# A minibinder along the edge of glutathione synthetase

Our target is glutathione synthetase from Pseudomonadota, the enzyme that joins glycine to γ-glutamylcysteine. The site combines loops with the face of a neighbouring helix.

Here is the target, which may be only part of the enzyme: MVSRSAAHIRKFHQQHGDIILKPLDGMGGASIFRVKQDDPNLSVIIETLTEHGSRFCMAQNFLPAIKDGDKRILVVDGEPVPYCLARIPAQGETRGNLAAGGRGEARPLSESDWKIARAVAPTLKEKGLIFVGLDVIGDRLTEINVTSPTCAREIEAAFPVSVTGMLMDAIEKRLAAK

And here is our 65-residue starting binder: GLRLKLRMYYQPDGPMSKADIARFRRIADRIRREFPGAEILRVDFSVDEKNNVKFLLILEVYEPN

Predicted structure:
Amino acid sequence: MVSRSAAHIRKFHQQHGDIILKPLDGMGGASIFRVKQDDPNLSVIIETLTEHGSRFCMAQNFLPAIKDGDKRILVVDGEPVPYCLARIPAQGETRGNLAAGGRGEARPLSESDWKIARAVAPTLKEKGLIFVGLDVIGDRLTEINVTSPTCAREIEAAFPVSVTGMLMDAIEKRLAAK
Amino acid sequence: GLRLKLRMYYQPDGPMSKADIARFRRIADRIRREFPGAEILRVDFSVDEKNNVKFLLILEVYEPN
């Protein structure tokens, strides 16, 4: 859910109980807040993120499976990279700390990860979206990122794969196809 | 109909090798040369002093009938 209205964000919080609020534009990076059910800081977080209604923020459900990692899966022209980066929160930390200071653990895609990636990949390919990041917590797809998704270098450092090479191959293949 | 559709925004989170930079530059130059009449064409390719790359590609080509 995206809004700059405090009333809409409060309603979303009331409906879902345990939520994540973060800036829509991604500027500033690590301003991601968890707002628990009956959190006394709800109003201050809304005011901070929306700047009293002048900026949009994103609201989404908090997923407890985050303790096992928020996984970044990369998809190149409809082909999933077979390794992901799990971004694991520091012990006891908020989601903001995960973005700013959590650790990355590169892993092969799980069976569930493959199922998710293969379900969306044909649509991404049809749209011509060459480089896509999927964010997965547990068995749930939480975001699709098309604006230079990160984590390629961490994956390449841990496993014998070249995401950059896959990207160049995919573009050249499309250019060679009439 | 739509013959070719590509969209990519790629700005890696670290320096790119000189060989990979050269290959991406050749791809960008090829696209600019081969599709001057594309209805939608944007090829923004830049390399900074630390060999960090930013590549924005938007290409849609339609063939007649």
């Amino acid at each position: 859910m995206v809004s700059r209205s405090a009333a809409h964000i409060r309603k979303f919080h009331q409906q879902h109980g345990d939520i994540i609020l973060k800036p829509l534009d991604g500027m500033g990076g690590a301003s991601i807040f968890r707002v628990k059910q009956d959190d006394p800081n709800l109003s201050v977080i809304i005011e901070t993120l929306t700047e009293h209604g002048s900026r949009f923020c994103m609201a989404q459900n908090f997923l407890p499976a985050i303790k096992d990692g928020d996984k970044r899966i990369l998809v190149v022209d409809g082909e999933p990279v077979p390794y992901c980066l799990a971004r694991i929160p520091a012990q006891g930390e908020t989601r903001g700390n995960l973005a700013a200071g959590g650790r990355g653990e590169a892993r092969p895609l799980s069976e569930s990860d493959w199922k998710i990636a293969r379900a969306v990949a044909p649509t991404l390919k049809e749209k011509g979206l060459i480089f896509v990041g999927l964010d997965v917590i547990g068995d749930r797809l939480t975001e699709i990122n098309v604006t230079s998704p990160t984590c390629a270098r961490e994956i390449e450092a841990a496993f014998p794969v070249s995401v950059t090479g896959m990207l160049m191959d995919a573009i050249e293949k499309r250019l060679a196809a009439k | 109909g739509l013959r070719l559709k590509l969209r990519m925004y790629y700005q890696p989170d670290g320096p790119m090798s000189k060989a990979d930079i050269a290959r991406f530059r050749r791809i960008a130059d090829r696209i600019r040369r081969e599709f001057p009449g594309a209805e939608i064409l944007r090829v923004d390719f830049s390399v900074d002093e630390k060999n960090n790359v930013k590549f924005l590609l938007i290409l849609e080509v339609y063939e007649p009938n």

Every structure and binding outcome we discuss is computed, and none is measured. Residues numbered above 100 belong to the target, and the rest to the binder.

The binder's first strand runs along the loops at G128–F131 and V146–S148, while its first helix lies against the target helix spanning T164–A176. We compare each variant with the working design, the best so far, and carry its mutations forward only if it does better.

## The first strand and its flanks

We begin with Y9→F, P12→F and F45→M. Y9 lies against T147 and S148, P12 grazes S148 and R153, and F45 has no steady partner. The predicted outcome for binding is a decline. F9 keeps the tyrosine's contacts and F12 meets R153. Further back, R7 gains V146, but L4 and K5 let go of the target, which may outweigh the gains.

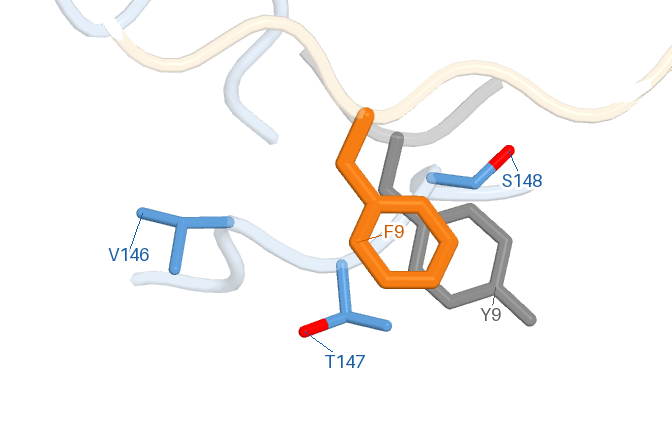
Y9→F beside V146, T147 and S148, with the old side chain gray, the new one orange and target residues blue. Dashes in these pictures mark polar contacts in a single prediction; the discussion ignores those that don't recur across predictions.

Next come R3→P, K5→E and D13→Y. R3 hydrogen-bonds to the backbone of K178, K5 touches K127 and R174, and D13 skims R153. With these mutations, affinity will probably fall sharply. Y13 finds T150, but P3 disengages and E5 hardly makes contact. Proline has no hydrogen-bond donor, so this end of the strand plausibly loses an anchor.

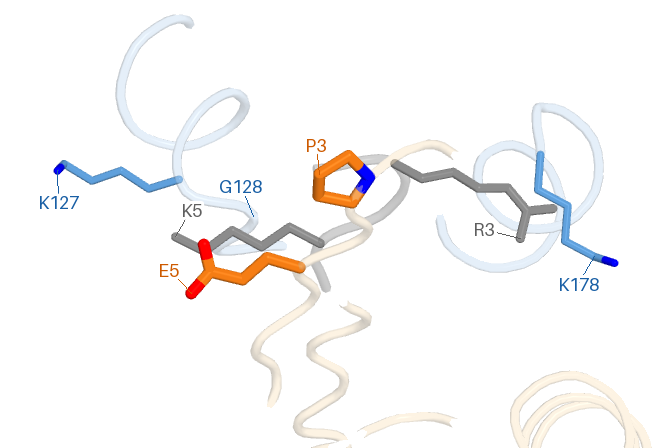
K5→E and R3→P near K127, G128 and K178.

Now take R3→K, F24→S and I31→F, where F24 rests on T164 and M168, and I31 on L175. Predicted affinity decreases greatly. The variant cannot be placed reliably, so we can only suspect that serine leaves the greasy M168 uncovered.

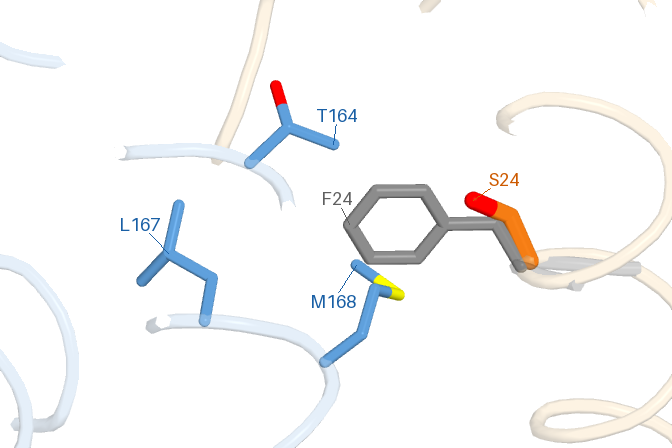
F24→S with T164, L167 and M168.

We try L4→V, K5→R and Y10→H. L4 and K5 both reach R174, while Y10 sits against F131 and L167 and hydrogen-bonds to T164. The modelled result is weaker binding. R5 adds G128, but V4 loses R174. H10 keeps the hydrophobic neighbours without the hydrogen bond, perhaps because its ring is smaller.

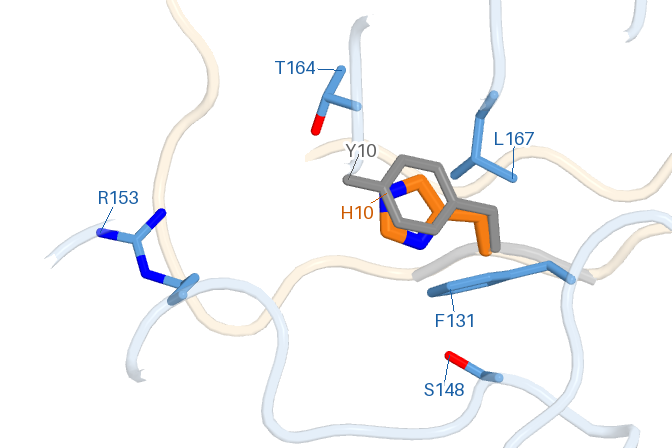
Y10→H among F131, S148, R153, T164 and L167.

Consider Y10→A, G14→R and P36→A. Besides that same tyrosine, we replace a glycine that brushes R153 and a proline with no steady contact. Affinity will probably decrease. R14 forms a salt bridge with E156, but A10 retains only F131, and D20 and F24 lose T164. The space the ring leaves seems to go unfilled.

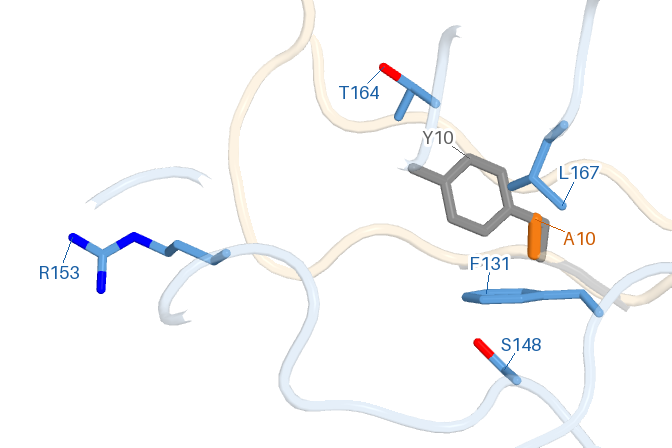
Y10→A with F131, S148, R153, T164 and L167.

## The hydrophobic face and the loop at S148

The next mutations are L6→I, M8→E and I27→F. L6 touches I130 and R174, M8 nestles among I130, L167 and I171, and I27 meets M168 and E172. Computed affinity drops steeply, and no dependable binding mode emerges. Burying glutamate's charge among hydrophobic residues is a likely cost.

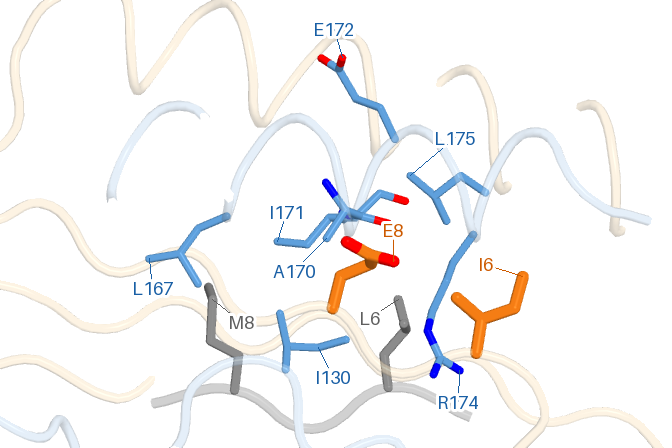
L6→I and M8→E, laid onto the earlier pose, near I130, L167, I171 and R174.

With Y9→H, Y10→Q and G14→Q, we change the tyrosines facing S148 and F131, plus the glycine by R153. The predicted outcome is a large decline. The variant's position is uncertain, but smaller, more polar side chains probably cover these surfaces poorly.

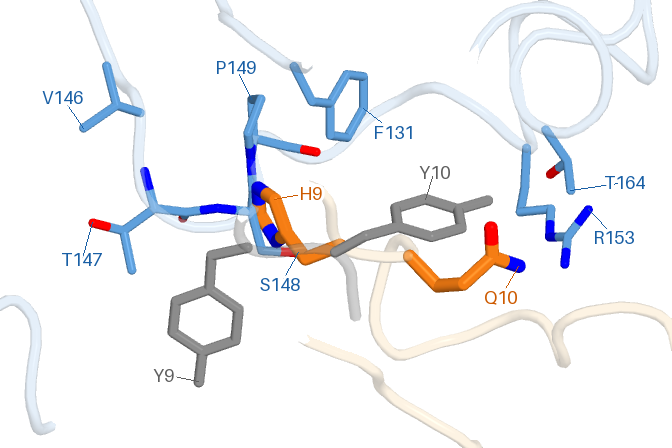
Y9→H and Y10→Q, laid onto the earlier pose, near F131, T147, S148 and T164.

Then we have Y10→L, D13→G and R23→P. Y10 and D13 sit as before, and R23 leans on M168 while forming salt bridges with D169 and E172. Affinity is expected to fall a long way. There is no trustworthy complex to inspect, though proline cannot make those bridges and tends to break helices.

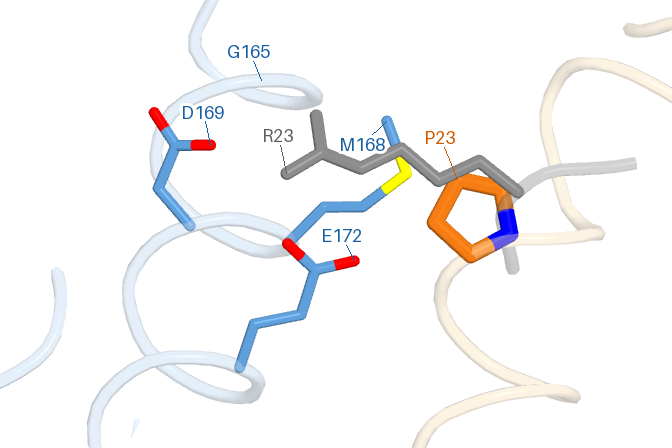
R23→P, laid onto the earlier pose, beside G165, M168, D169 and E172.

Take L6→A, D13→E and I27→V, at positions facing I130 and R174, R153, and M168 and E172, respectively. Predicted affinity decreases. E13 and V27 keep their partners, but A6 no longer reaches R174 and D20 slips off M168. Shorter hydrophobic side chains may simply bury less surface.

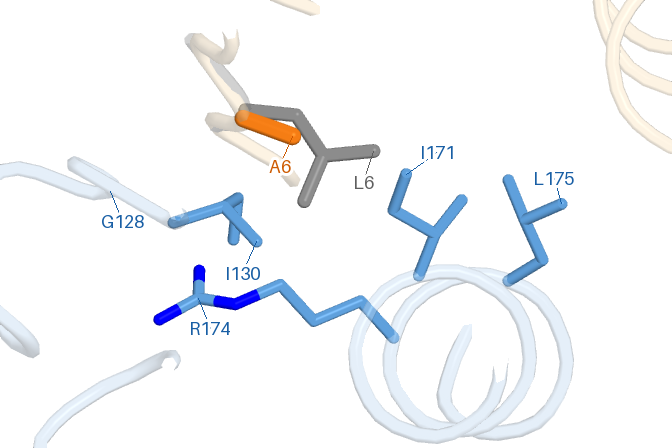
L6→A with G128, I130, I171, R174 and L175.

We move to L4→Y, I27→W and R30→F. The old residues meet R174, the M168–E172 stretch, and L175. The computed outcome is much weaker binding, with no well-defined placement. Large rings may crowd the facing helices.

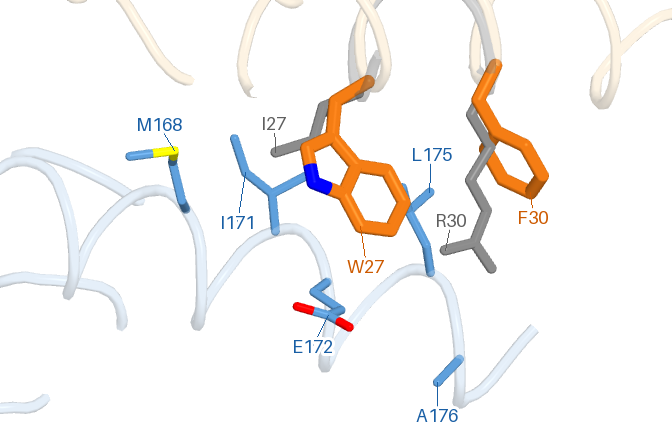
I27→W and R30→F against M168, I171, E172 and L175.

Now come Y10→L, Q11→E and F35→Y. Y10 lies by F131 and L167, Q11 makes a backbone hydrogen bond to S148, and F35 touches L175. Affinity will probably decrease markedly. The geometry is too uncertain to explain this, although the tyrosine's site again gets no substitute ring.

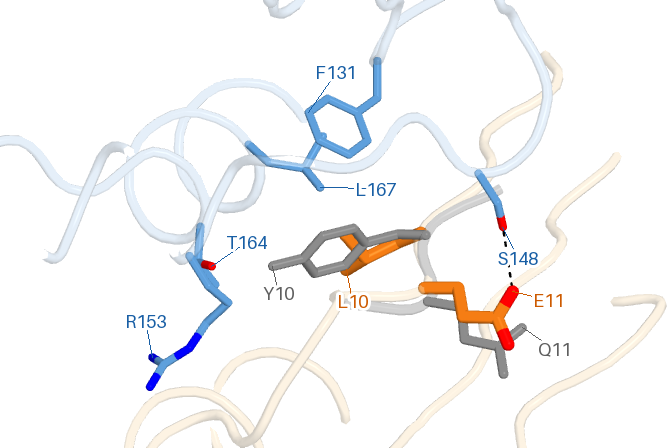
Y10→L and Q11→E near F131, S148, T164 and L167.

Next are K5→E, Y9→L and Y10→V. K5 touches K127, and the tyrosines span T147, S148, F131 and L167. Modelled affinity falls heavily. E5 loses K127, L9 loses T147 and the backbone pairing with S148, and V10 reaches only L167. The strand appears to loosen along its length.

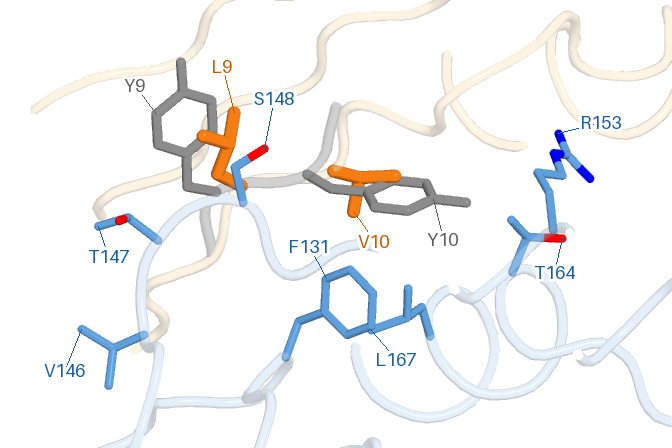
Y9→L and Y10→V near F131, T147, S148 and L167.

## Around F131 and the target helix

We make Y10→A, P12→F and N51→G. Y10 occupies the pocket formed by F131, T164 and L167, P12 grazes S148 and R153, and N51 has no steady partner. The predicted outcome is an improvement, and this becomes the working design.

The binder shifts, its strand sliding by two residues. F12 now fills the pocket, and A10 rests on I130. Y9 takes over R7's backbone pairing with G128 and I130, Q11 pairs with S148, and M8 reaches R174 and L175. Y10→A and P12→F each appeared earlier in a losing variant. Together they plausibly vacate the pocket and refill it, though we cannot exclude a role for N51→G.

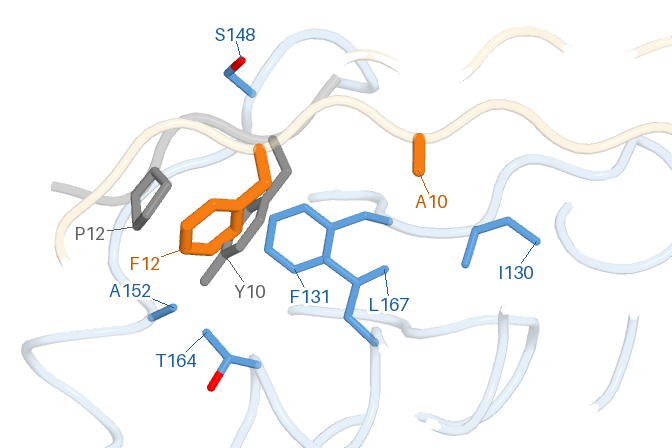
Y10→A and P12→F, with the old binder laid onto the new pose, near I130, F131, T164 and L167.

From here we try L6→H, F12→L and F24→R. L6 touches R174, F12 holds the pocket, and F24 covers L167 and M168. Affinity will probably drop sharply. H6 makes only faint contact, L12 keeps just F131, and R24 just M168. Both lose L167, suggesting that this hydrophobic patch is left poorly covered.

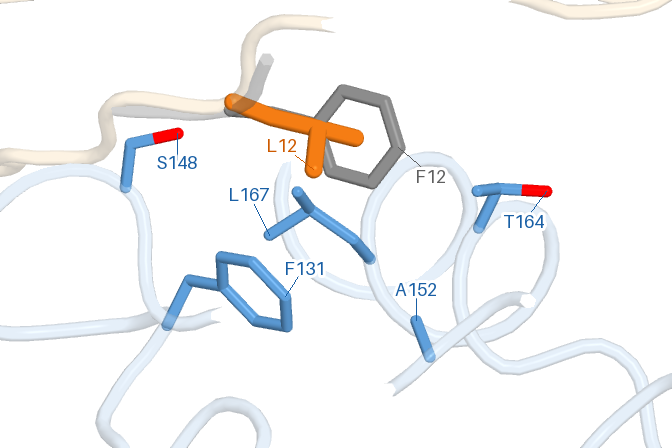
F12→L with F131, S148, A152, T164 and L167.

Consider Y9→V, F35→W and L57→N. Y9 now lies on L129 and V146, F35 on L175 and K178, and L57 on I171. Predicted affinity decreases greatly. V9 loses V146, W35 loses L175, N57 leaves I171, and Q11's backbone pairing with S148 breaks. The scattered loss of hydrophobic contact probably adds up.

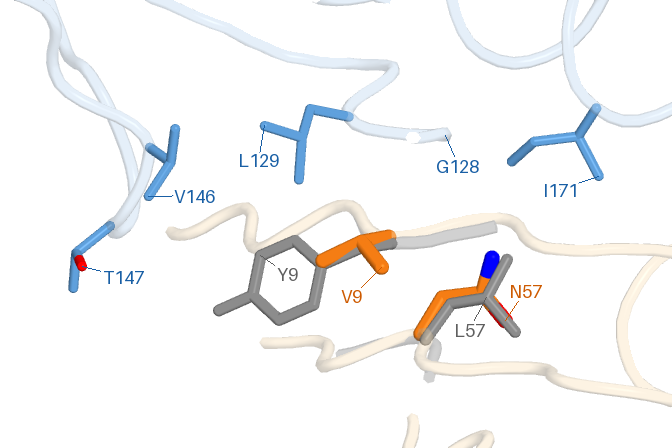
Y9→V and L57→N with G128, L129, V146, T147 and I171.

Y9→V returns alongside D13→T and R30→L, where D13 skims S148 and R30 rests on L175. The computed outcome is a decline. T13 gains a hydrogen bond to S148, but Q11 loses one, and L30 scarcely reaches L175. Valine again misses V146, so it looks too short to span both loops.

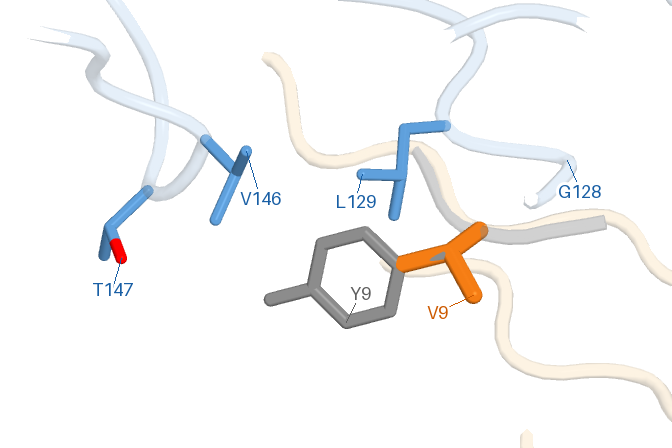
Y9→V beside G128, L129, V146 and T147.

Now take A10→L, Q11→E and F12→P, which replace the residues on I130, on T147 and S148, and in the pocket. Affinity is expected to fall steeply. The binder moves, and none of these positions keeps a steady contact. Proline removes the ring and suits a strand poorly, which could explain the separation.

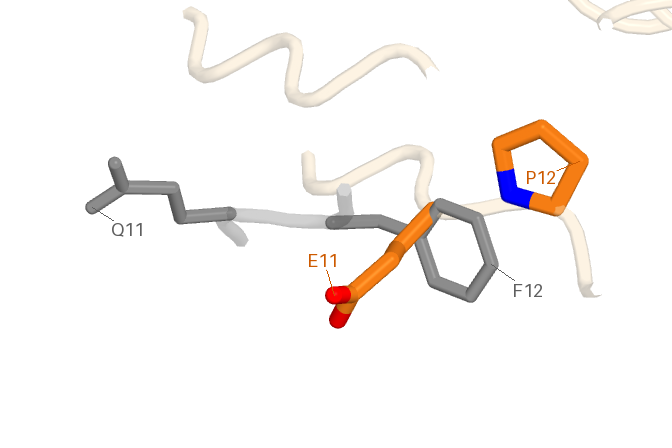
Q11→E and F12→P, with the old binder laid onto the new pose and no target residue near enough to draw.

We also try Q11→D, D13→K and F24→L. Q11 hydrogen-bonds to S148, D13 brushes it, and F24 covers L167 and M168. Predicted affinity increases, so we carry these forward. D11 keeps the backbone pairing and also hydrogen-bonds to the backbone of S148, while K13 settles against that serine. L24 gives up L167 but stays on M168, where M16 joins it. A closer fit at the loop may help, but no variant separates these mutations.

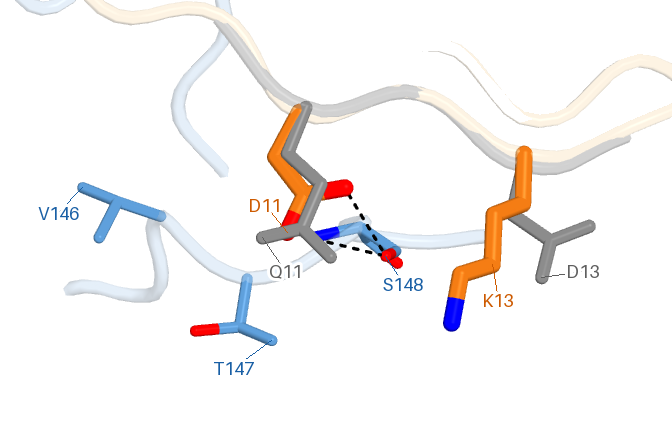
Q11→D and D13→K beside V146, T147 and S148.

## The interface as a whole

That variant is the best overall, with a confidently modelled interface and far better predicted binding than the start. It carries Y10→A, Q11→D, P12→F, D13→K, F24→L and N51→G.

Its sequence is: GLRLKLRMYADFKGPMSKADIARLRRIADRIRREFPGAEILRVDFSVDEKGNVKFLLILEVYEPN

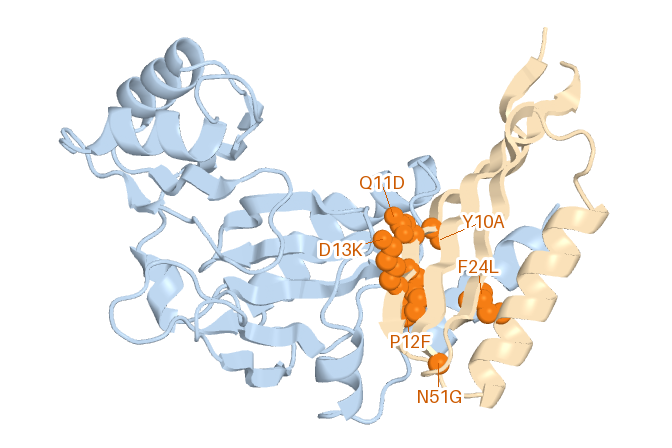
The final complex, with the target pale blue, the binder pale orange and side chains that differ from the start as orange spheres.

So what does this target want? The predictions favor a strand that pairs its backbone with G128, I130 and S148, and a large aromatic ring in the pocket of F131, T164 and L167. Here that ring is F12, accompanied by a small residue at 10. They favor tyrosine at 9 to span L129 and V146, a short hydrogen-bonding side chain at 11, and lysine at 13 against S148.

Along the target helix, they favor hydrophobic side chains at 8, 16, 24, 27, 31, 35, 55 and 57, covering M168, I171 and L175. At the edges, R23 pairs with D169 and E172, and E34 with K178.

Since mutations always came in groups, the warnings are inferences. The predictions argue against leaving the pocket underfilled, putting polar or charged residues at 8, 24 or 57, forcing large rings into 27, and introducing proline where the strand or helix grips the target.